Designing a minibinder against a Planctomycetota zinc/iron-chelating domain

A tryptophan, just past a loop stretch rich in glycine and proline, marks the site on the target, a zinc/iron-chelating domain-containing protein from Planctomycetota. All structures and changes in binding described here are computed predictions, not laboratory measurements.

The target sequence, which may be one domain of the protein: MNRINLISEEIELSSSSKEWYRNGLGFQCTQCGNCCTGPPGAVWFNDQEAREMAAELGMEVDDFMNTWARRLRDGWSLKETLTSHGWDCVFLDREKVPGKAVCRLYGSRPKQCRTWPFWPENLESPQAWEAAKRETPCPGMGQGPLIPIEDIRISRDDQF

The starting binder, 63 residues forming three helices and a short tail: MTEEERRAVLIEVMAIAMEFDLEVDSEELEALVRSVMAMNGGEISTEDLLEQVRRRLKRGYAK

Here is the predicted structure of the unmutated complex.
């Protein structure tokens, strides 16, 4: 895609940062679990991610899919379970670490989960960032170490 | 795009939003369609437009 409008926005940014987050953003996961629950929704994953998750669990991929995944019209999602907190991803564990909610498959998380909160939508503007922090809610947004723009760009561009 | 084609696209976009159980009114869906058209310089097939809109709505369903 090499059009004048897209070129002027994408290519000319390489020499200087135009992103509002050019100085970085604070983020540290607080293990609140909120991005893994809430209203009905999907945890999208692809075939390679399915193989990686199955491997972490020591399962054949077909058995993983039958046990832990559901087919939606537009792709595969992990299953979810209704709890008092909302529709939890099936791998959200609220018992292993008291007072926390942690992913049982943290090492093999799909890119949707691995790149949170640095999704393009959350990075559109300072207002979008603050809305995502508030509405999830994600207490770790704006907290912890400064994530430099180079790392933010990697996550942003690794789109699910 | 004719007015007739625009209405047909918006009907399809509303159907997609309902498939994802998204709470989006028609004005927001119109804005989404306009945004996708603008990104493509106003030259996009209906099929490609709906595919890009569906991709954006799919992302909106992410947990």
């Amino acid at each position: 895609m090499n059009r004048i409008n897209l070129i002027s926005e994408e290519i000319e940014l390489s020499s200087s940062s135009k992103e509002w987050y050019r100085n970085g953003l604070g983020f540290q996961c607080t293990q609140c679990g909120n991005c893994c629950t809430g209203p009905p929704g999907a945890v999208w994953f692809n075939d390679q991610e399915a193989r990686e998750m199955a491997a972490e669990l020591g399962m054949e991929v077909d058995d993983f899919m039958n046990t832990w995944a559901r087919r939606l019209r537009d792709g595969w999602s992990l299953k979810e379970t209704l709890t008092s907190h909302g529709w939890d991803c099936v791998f959200l564990d609220r018992e292993k670490v008291p007072g926390k909610a942690v992913c049982r498959l943290y090492g093999s998380r799909p890119k949707q989960c691995r790149t949170w909160p640095f999704w393009p939508e959350n990075l559109e503007s300072p207002q979008a960032w603050e809305a995502a922090k508030r509405e999830t809610p994600c207490p770790g947004m704006g907290q912890g170490p400064l994530i430099p723009i180079e790392d933010i760009r990697i996550s942003r561009d690794d789109q699910f | 795009m004719t007015e007739e084609e625009r209405r047909a696209v918006l009907i399809e976009v509303m159907a997609i939003a309902m498939e994802f159980d998204l709470e989006v009114d028609s004005e927001e869906l119109e804005a989404l369609v306009r945004s996708v058209m603008a990104m493509n310089g106003g030259e996009i097939s209906t099929e490609d437009l709906l595919e890009q809109v569906r991709r954006r709505l799919k992302r909106g369903y992410a947990k």

Each variant is made from the best design so far, called the template, and is compared with it.

1. What happens with D25P, in a binder loop, and S35T, in helix 2, when neither original residue keeps a steady contact with the target? Predicted affinity decreases sharply, and the variant cannot be placed on the target with confidence. Proline restricts the backbone and may distort the loop, but the contacts offer no explanation.

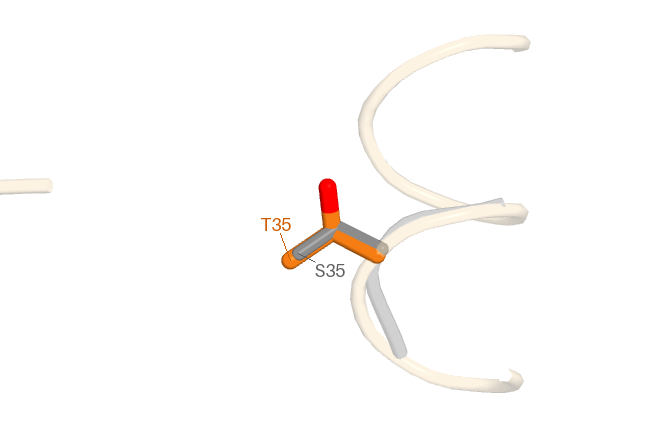
S35T overlaid on the template's pose, with the old side chain gray, the new one orange, and no target residue (otherwise blue) near enough to draw. These views use one predicted model apiece and draw its polar contacts as dashes; the text counts only contacts that most of the models share.

2. Binder R54, in helix 3, forms a salt bridge with target D74, while Y61, in the tail, lies against target P40, G41, A42 and L72. How do R54K and Y61R fare? The variant is far less likely to bind, by the model, and has no reliable pose. Lysine keeps the charge at 54, so suspicion falls on exchanging a flat ring for a flexible, charged chain on a largely nonpolar patch.

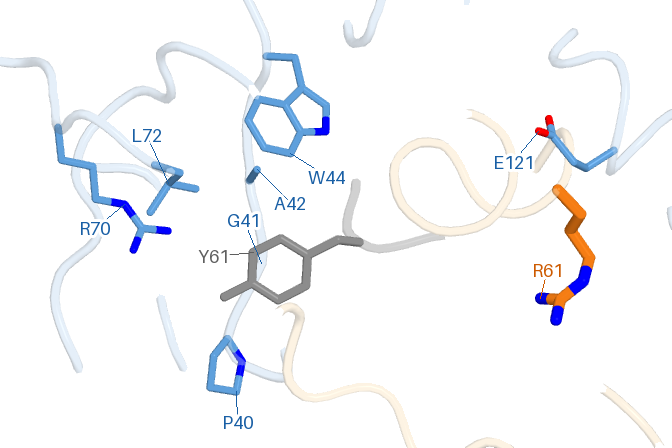
Y61R overlaid on the template's pose, near target P40, G41, A42 and L72.

3. In the binder's tail, A62 nestles against target Q112, W119 and F160, and K63 makes a salt bridge with target E80 and a hydrogen bond to the backbone of target W87. What follows from A62S and K63I? Predicted affinity decreases greatly, with no dependable placement. Isoleucine cannot supply lysine's charge, and serine may suit the aromatic neighbours poorly, so either edit could be responsible.

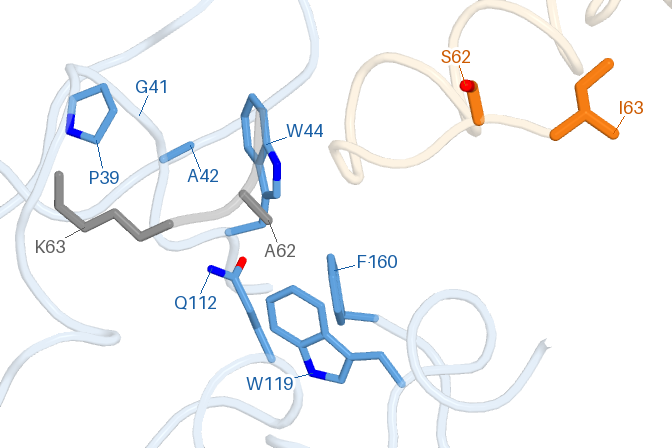
A62S and K63I overlaid on the template's pose, with target A42, Q112, W119 and F160.

4. Binder E19, in helix 1, pairs with the charge of target R73. What if E19Q accompanies Y61R, which takes the ring away from target P40 and G41? By the model, binding is much less likely, and the pose is uncertain. Glutamine cannot keep the salt bridge, but a second loss involving Y61R suggests that the ring matters.

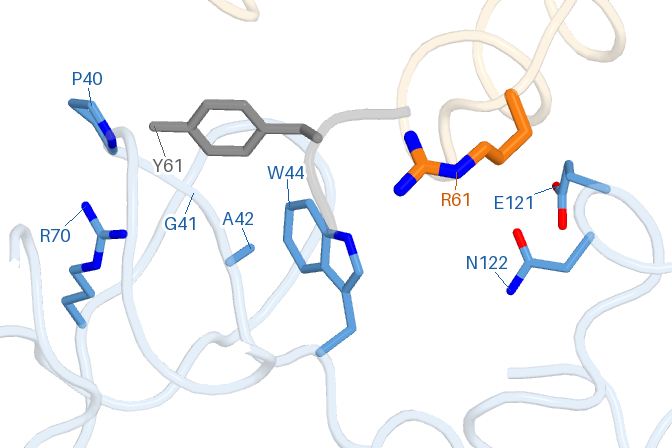
Y61R overlaid on the template's pose, beside target P40, G41, A42 and W44.

5. Binder K58, in helix 3, rests against target W44 and D74, while binder K63 reaches target E80. What do K58I and K63R do? Predicted affinity decreases, and no trustworthy pose emerges. Isoleucine lacks lysine's reach and polar tip, and arginine's broad head may not fit where the terminal lysine does, though the two effects cannot be separated.

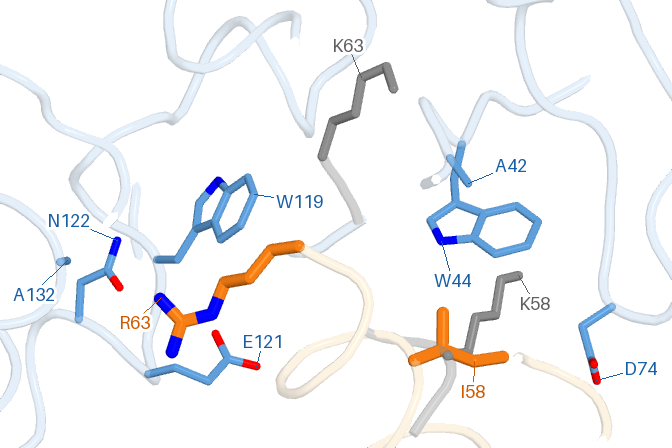
K58I and K63R overlaid on the template's pose, with target A42, W44, D74 and W119.

6. How does the binder respond to M39E, at a helix 2 position with no lasting target contact, and K58R, at the lysine beside target W44 and D74? Predicted affinity is about unchanged, and the template stays. Binder E39 makes no steady contact, R58 reproduces the lysine's packing and hydrogen bonds, and K63 gains a contact with target T37. One long, positive side chain apparently stands in for another.

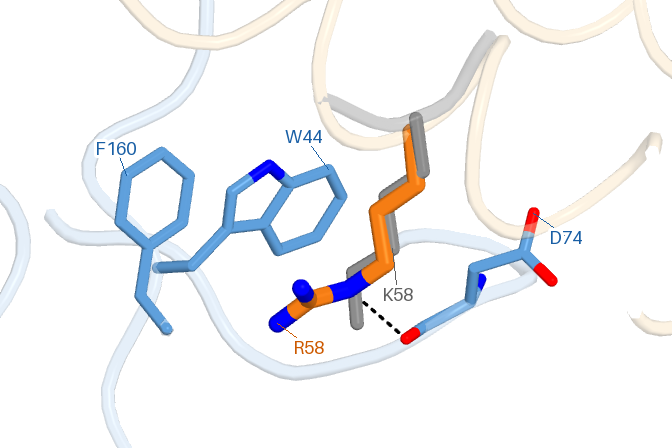
K58R with target W44, D74 and F160.

7. What if K58R, again beside target W44 and D74, is paired with A62S, at the alanine touching target Q112, W119 and F160? This variant is far less likely to bind, by the model, and its position is unresolved. Since K58R is tolerated in variant 6, A62S is the probable cause. Its hydroxyl may have to give up water beside the aromatic rings without finding a new partner.

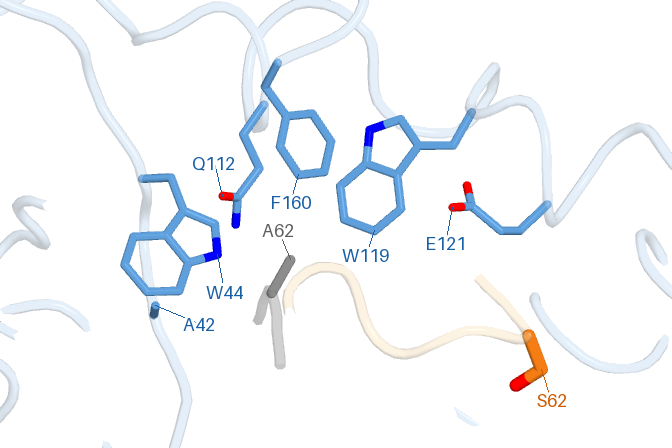
A62S overlaid on the template's pose, among target Q112, W119 and F160.

8. Binder F20, in helix 1, and binder K58 both lean on target W44 and D74. What comes of F20R with K58Y? Predicted affinity decreases steeply, leaving no credible pose. Losing the phenyl ring beside the tryptophan may cost packing, or tyrosine may be too bulky for the lysine's place.

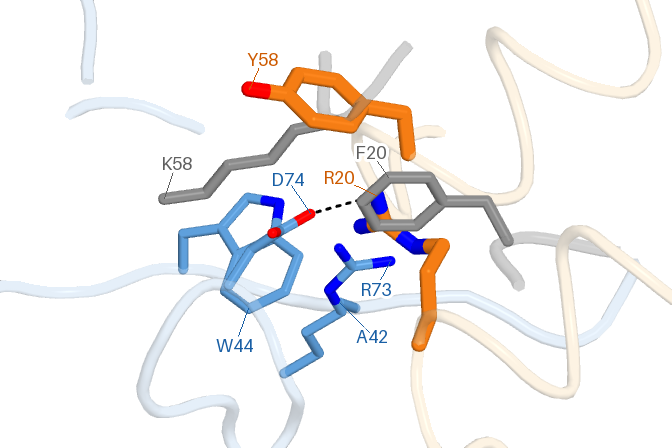
F20R and K58Y with target A42, W44, R73 and D74.

9. Binder V36, in helix 2, has no steady partner, whereas R59, in helix 3, forms a salt bridge with target E121 and both touches and hydrogen-bonds to target F160. What is the effect of V36I and R59N? Predicted affinity increases greatly, and this variant becomes the template. I36 meets target P39, N59 lies against target W119 and E121, and the whole binder shifts. Binder E19 loses target R73 and binder F20 loses target W44, while binder E23, E28 and L32 gain target R73, R70 and P40, respectively. A larger nonpolar side chain at 36 and a shorter one at 59 may together let helix 2 settle onto the target's prolines, but neither edit is tested alone.

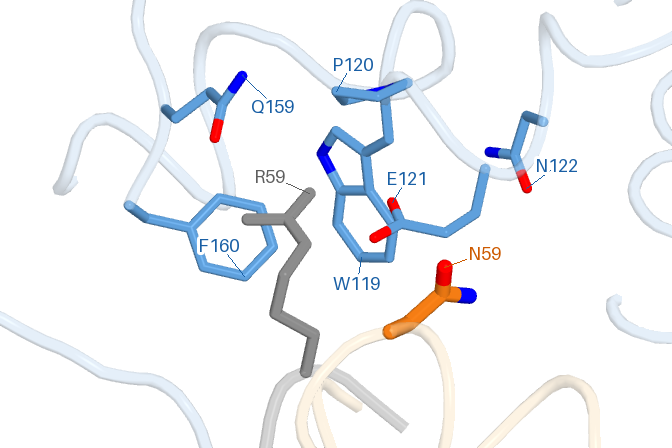
R59N with target W119, E121 and F160.

10. In helix 3 of the new template, Q52 touches target E135, and N59 touches target W119 and E121. Where do Q52E and N59R lead? Binding becomes much less likely, by the model. R59 regains its salt bridge with target E121 and hydrogen-bonds to target Q159, yet E52 has no stable contact, and binder L32 and R55 lose target P40 and A131, respectively. Target E135 may repel the new glutamate, or the long arginine may nudge the binder out of place. A new salt bridge does not guarantee a better interface.

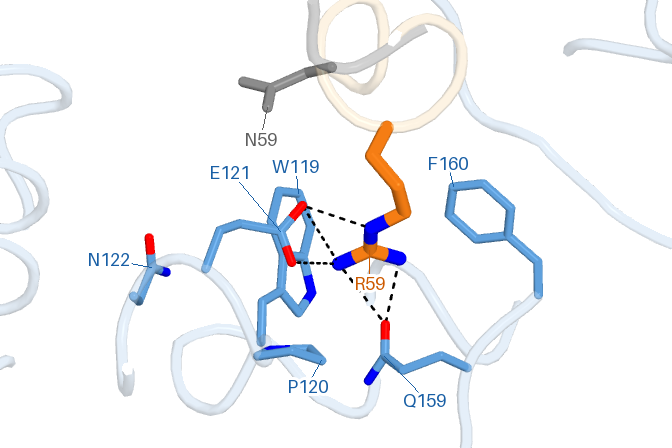
N59R with target W119, E121, Q159 and F160.

11. Binder L22, in a loop, only grazes target D74, while binder Y61 covers target P40, G41 and L72. How do the conservative edits L22I and Y61F turn out? Predicted affinity decreases. I22 brushes target R73, and F61 keeps target P40, G41 and the backbone hydrogen bond with A42 but loses L72. Binder D21 gains a salt bridge with target R73, while helix 3 loses packing on target A131 and W119. The tyrosine hydroxyl may help set the tail's position, although a rearranged loop could also explain the loss.

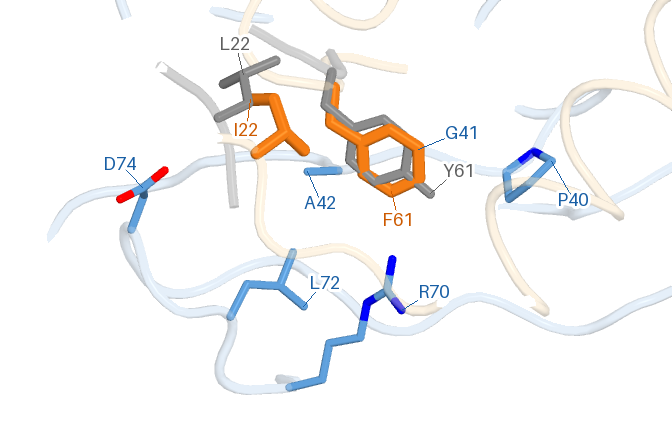
L22I and Y61F with target P40, G41, L72 and D74.

12. With binder I36 on target P39 and binder Q52 on target E135, what do I36L and Q52F bring? The variant is far less likely to bind, by the model. Both new side chains contact target P39, and binder Y61 gives up packing on target P40 for A42. The phenyl ring may crowd the proline loop and displace the tail, though leucine's different branching could contribute.

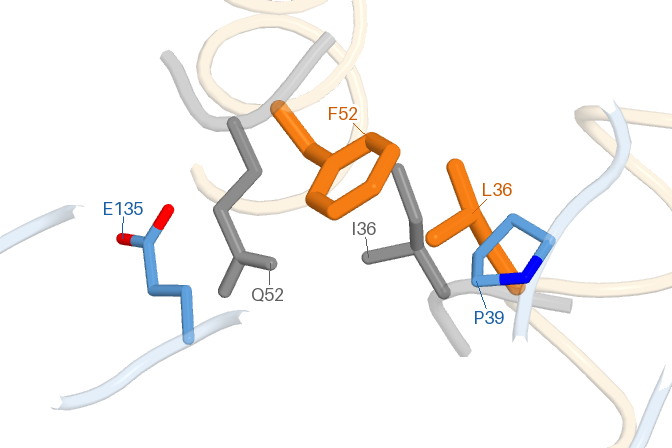
I36L and Q52F with target P39 and E135.

13. Along binder helix 3, R55 touches target A131 and pairs with E135, while K58 now touches target E121 and pairs with E124. What results from R55G and K58V? There is a large decrease in predicted affinity, and no convincing pose. Neither replacement can form a salt bridge with this acidic surface, which probably matters, and glycine may also loosen the helix.

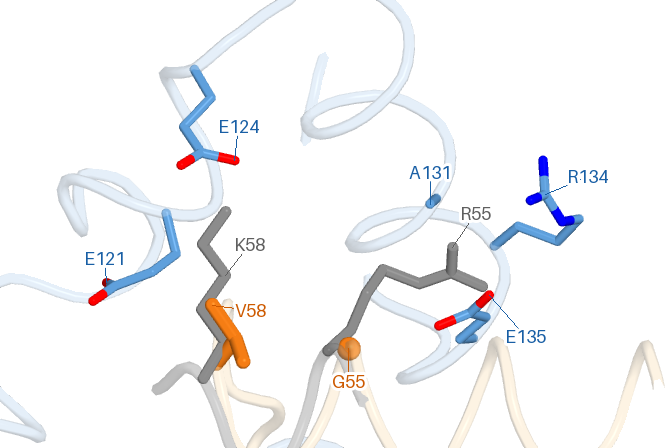
R55G and K58V overlaid on the template's pose, facing target E121, E124, A131 and E135.

14. Binder E23, in a loop, has a salt bridge with target R73 and a backbone hydrogen bond to target D74, and binder S35 now touches target P39. What about E23D with S35T? The variant is more likely to bind, by the model, and becomes the template. D23 still lies against target R73 but makes neither polar bond, T35 contacts both G38 and P39 of the target, and binder A31 gains target W87. Threonine's extra methyl group plausibly improves the fit, although E23D may share the credit. S35T also appears in variant 1, but there it comes with D25P, on a template where position 35 has no steady partner.

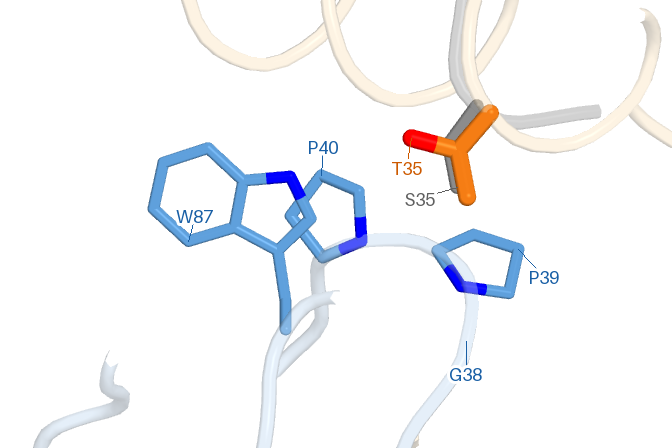
S35T with target G38, P39, P40 and W87.

15. Binder R55 pairs with target E135, and binder K63 pairs with target E80 while hydrogen-bonding to the backbones of target P39 and W87. How does the template take R55T and K63R? Predicted affinity decreases sharply, and the binder finds no clear resting place. Threonine forfeits a salt bridge. Arginine keeps the charge but, as in variant 5, may have the wrong shape for the lysine's surroundings.

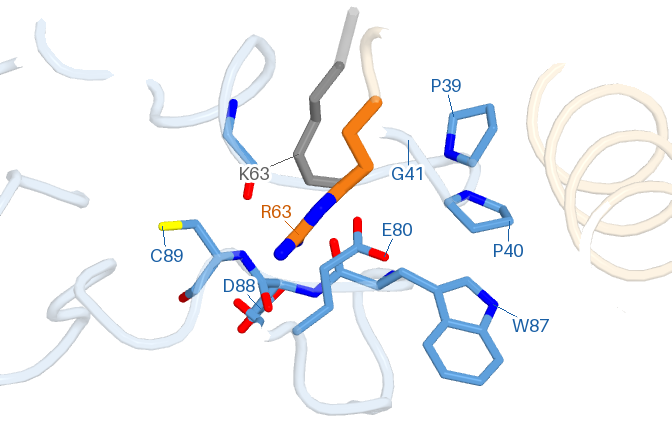
K63R overlaid on the template's pose, among target C36, P39, E80 and W87.

16. What happens with L22D, at the binder leucine that skims target D74, and Y61Q, at the ring lying on target P40 and G41? By the model, the variant is much less likely to bind, and its pose is unreliable. Glutamine lacks the ring's broad face, and aspartate may be repelled by target D74.

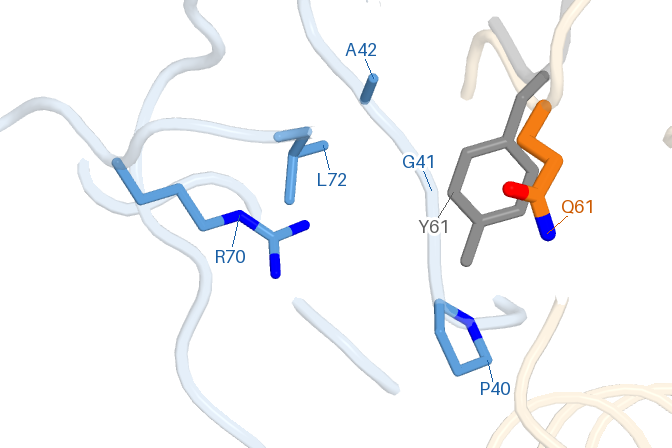
Y61Q with target P40, G41, A42 and L72.

17. Binder D21, in a loop, makes only glancing contact with target D74. What does D21H do alongside Y61R, at the tyrosine on target P40 and G41? Predicted affinity decreases greatly, with no well-defined placement. Histidine's part is unknown, but Y61R accompanies a large loss with each different partner edit, which points to the missing ring.

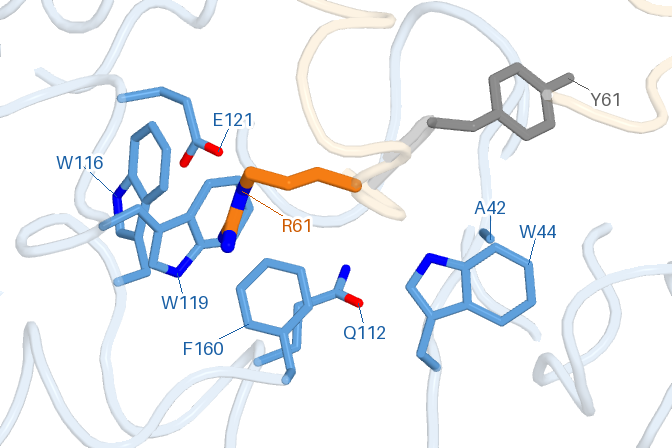
Y61R overlaid on the template's pose, near target A42, W44, W119 and F160.

The best design overall is variant 14, which carries E23D, S35T, V36I and R59N and is far more likely to bind than the starting design, by the model.

Its sequence: MTEEERRAVLIEVMAIAMEFDLDVDSEELEALVRTIMAMNGGEISTEDLLEQVRRRLKNGYAK

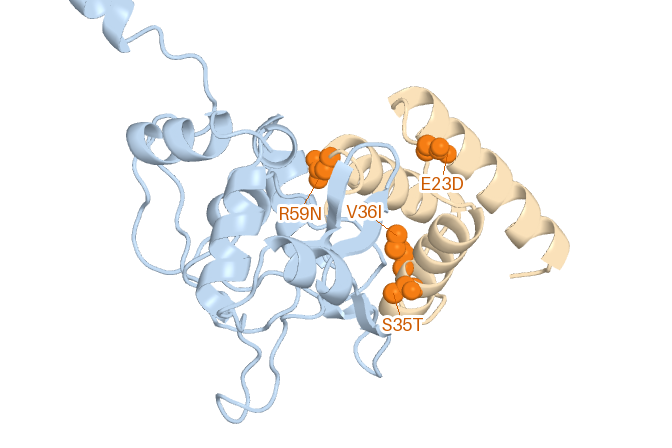
The final complex, with the target pale blue, the binder pale orange and the side chains that differ from the start as orange spheres.

The predictions favor a binder whose tail pairs with the backbone of target A42 and presents a tyrosine at 61 for target P40 and G41, a small, nonpolar alanine at 62 for target W119 and F160, and a lysine at 63 for target E80. Every variant that alters this tail fares worse, even with conservative replacements, though each carries two edits.

They also favor a helix 2 that covers the target's G38, P39 and P40 with the mostly nonpolar A31, L32, T35 and I36, while binder E28 pairs with target R70. In helix 3, the preferred arrangement is a compact asparagine at 59, a neutral glutamine at 52, and long, positive side chains at 55 and 58 for target E135 and E124. As far as paired edits can show, the things to avoid are an acidic or aromatic residue at 52, a return to arginine at 59, the loss of those positive charges, and changes to the size or polarity of the tail.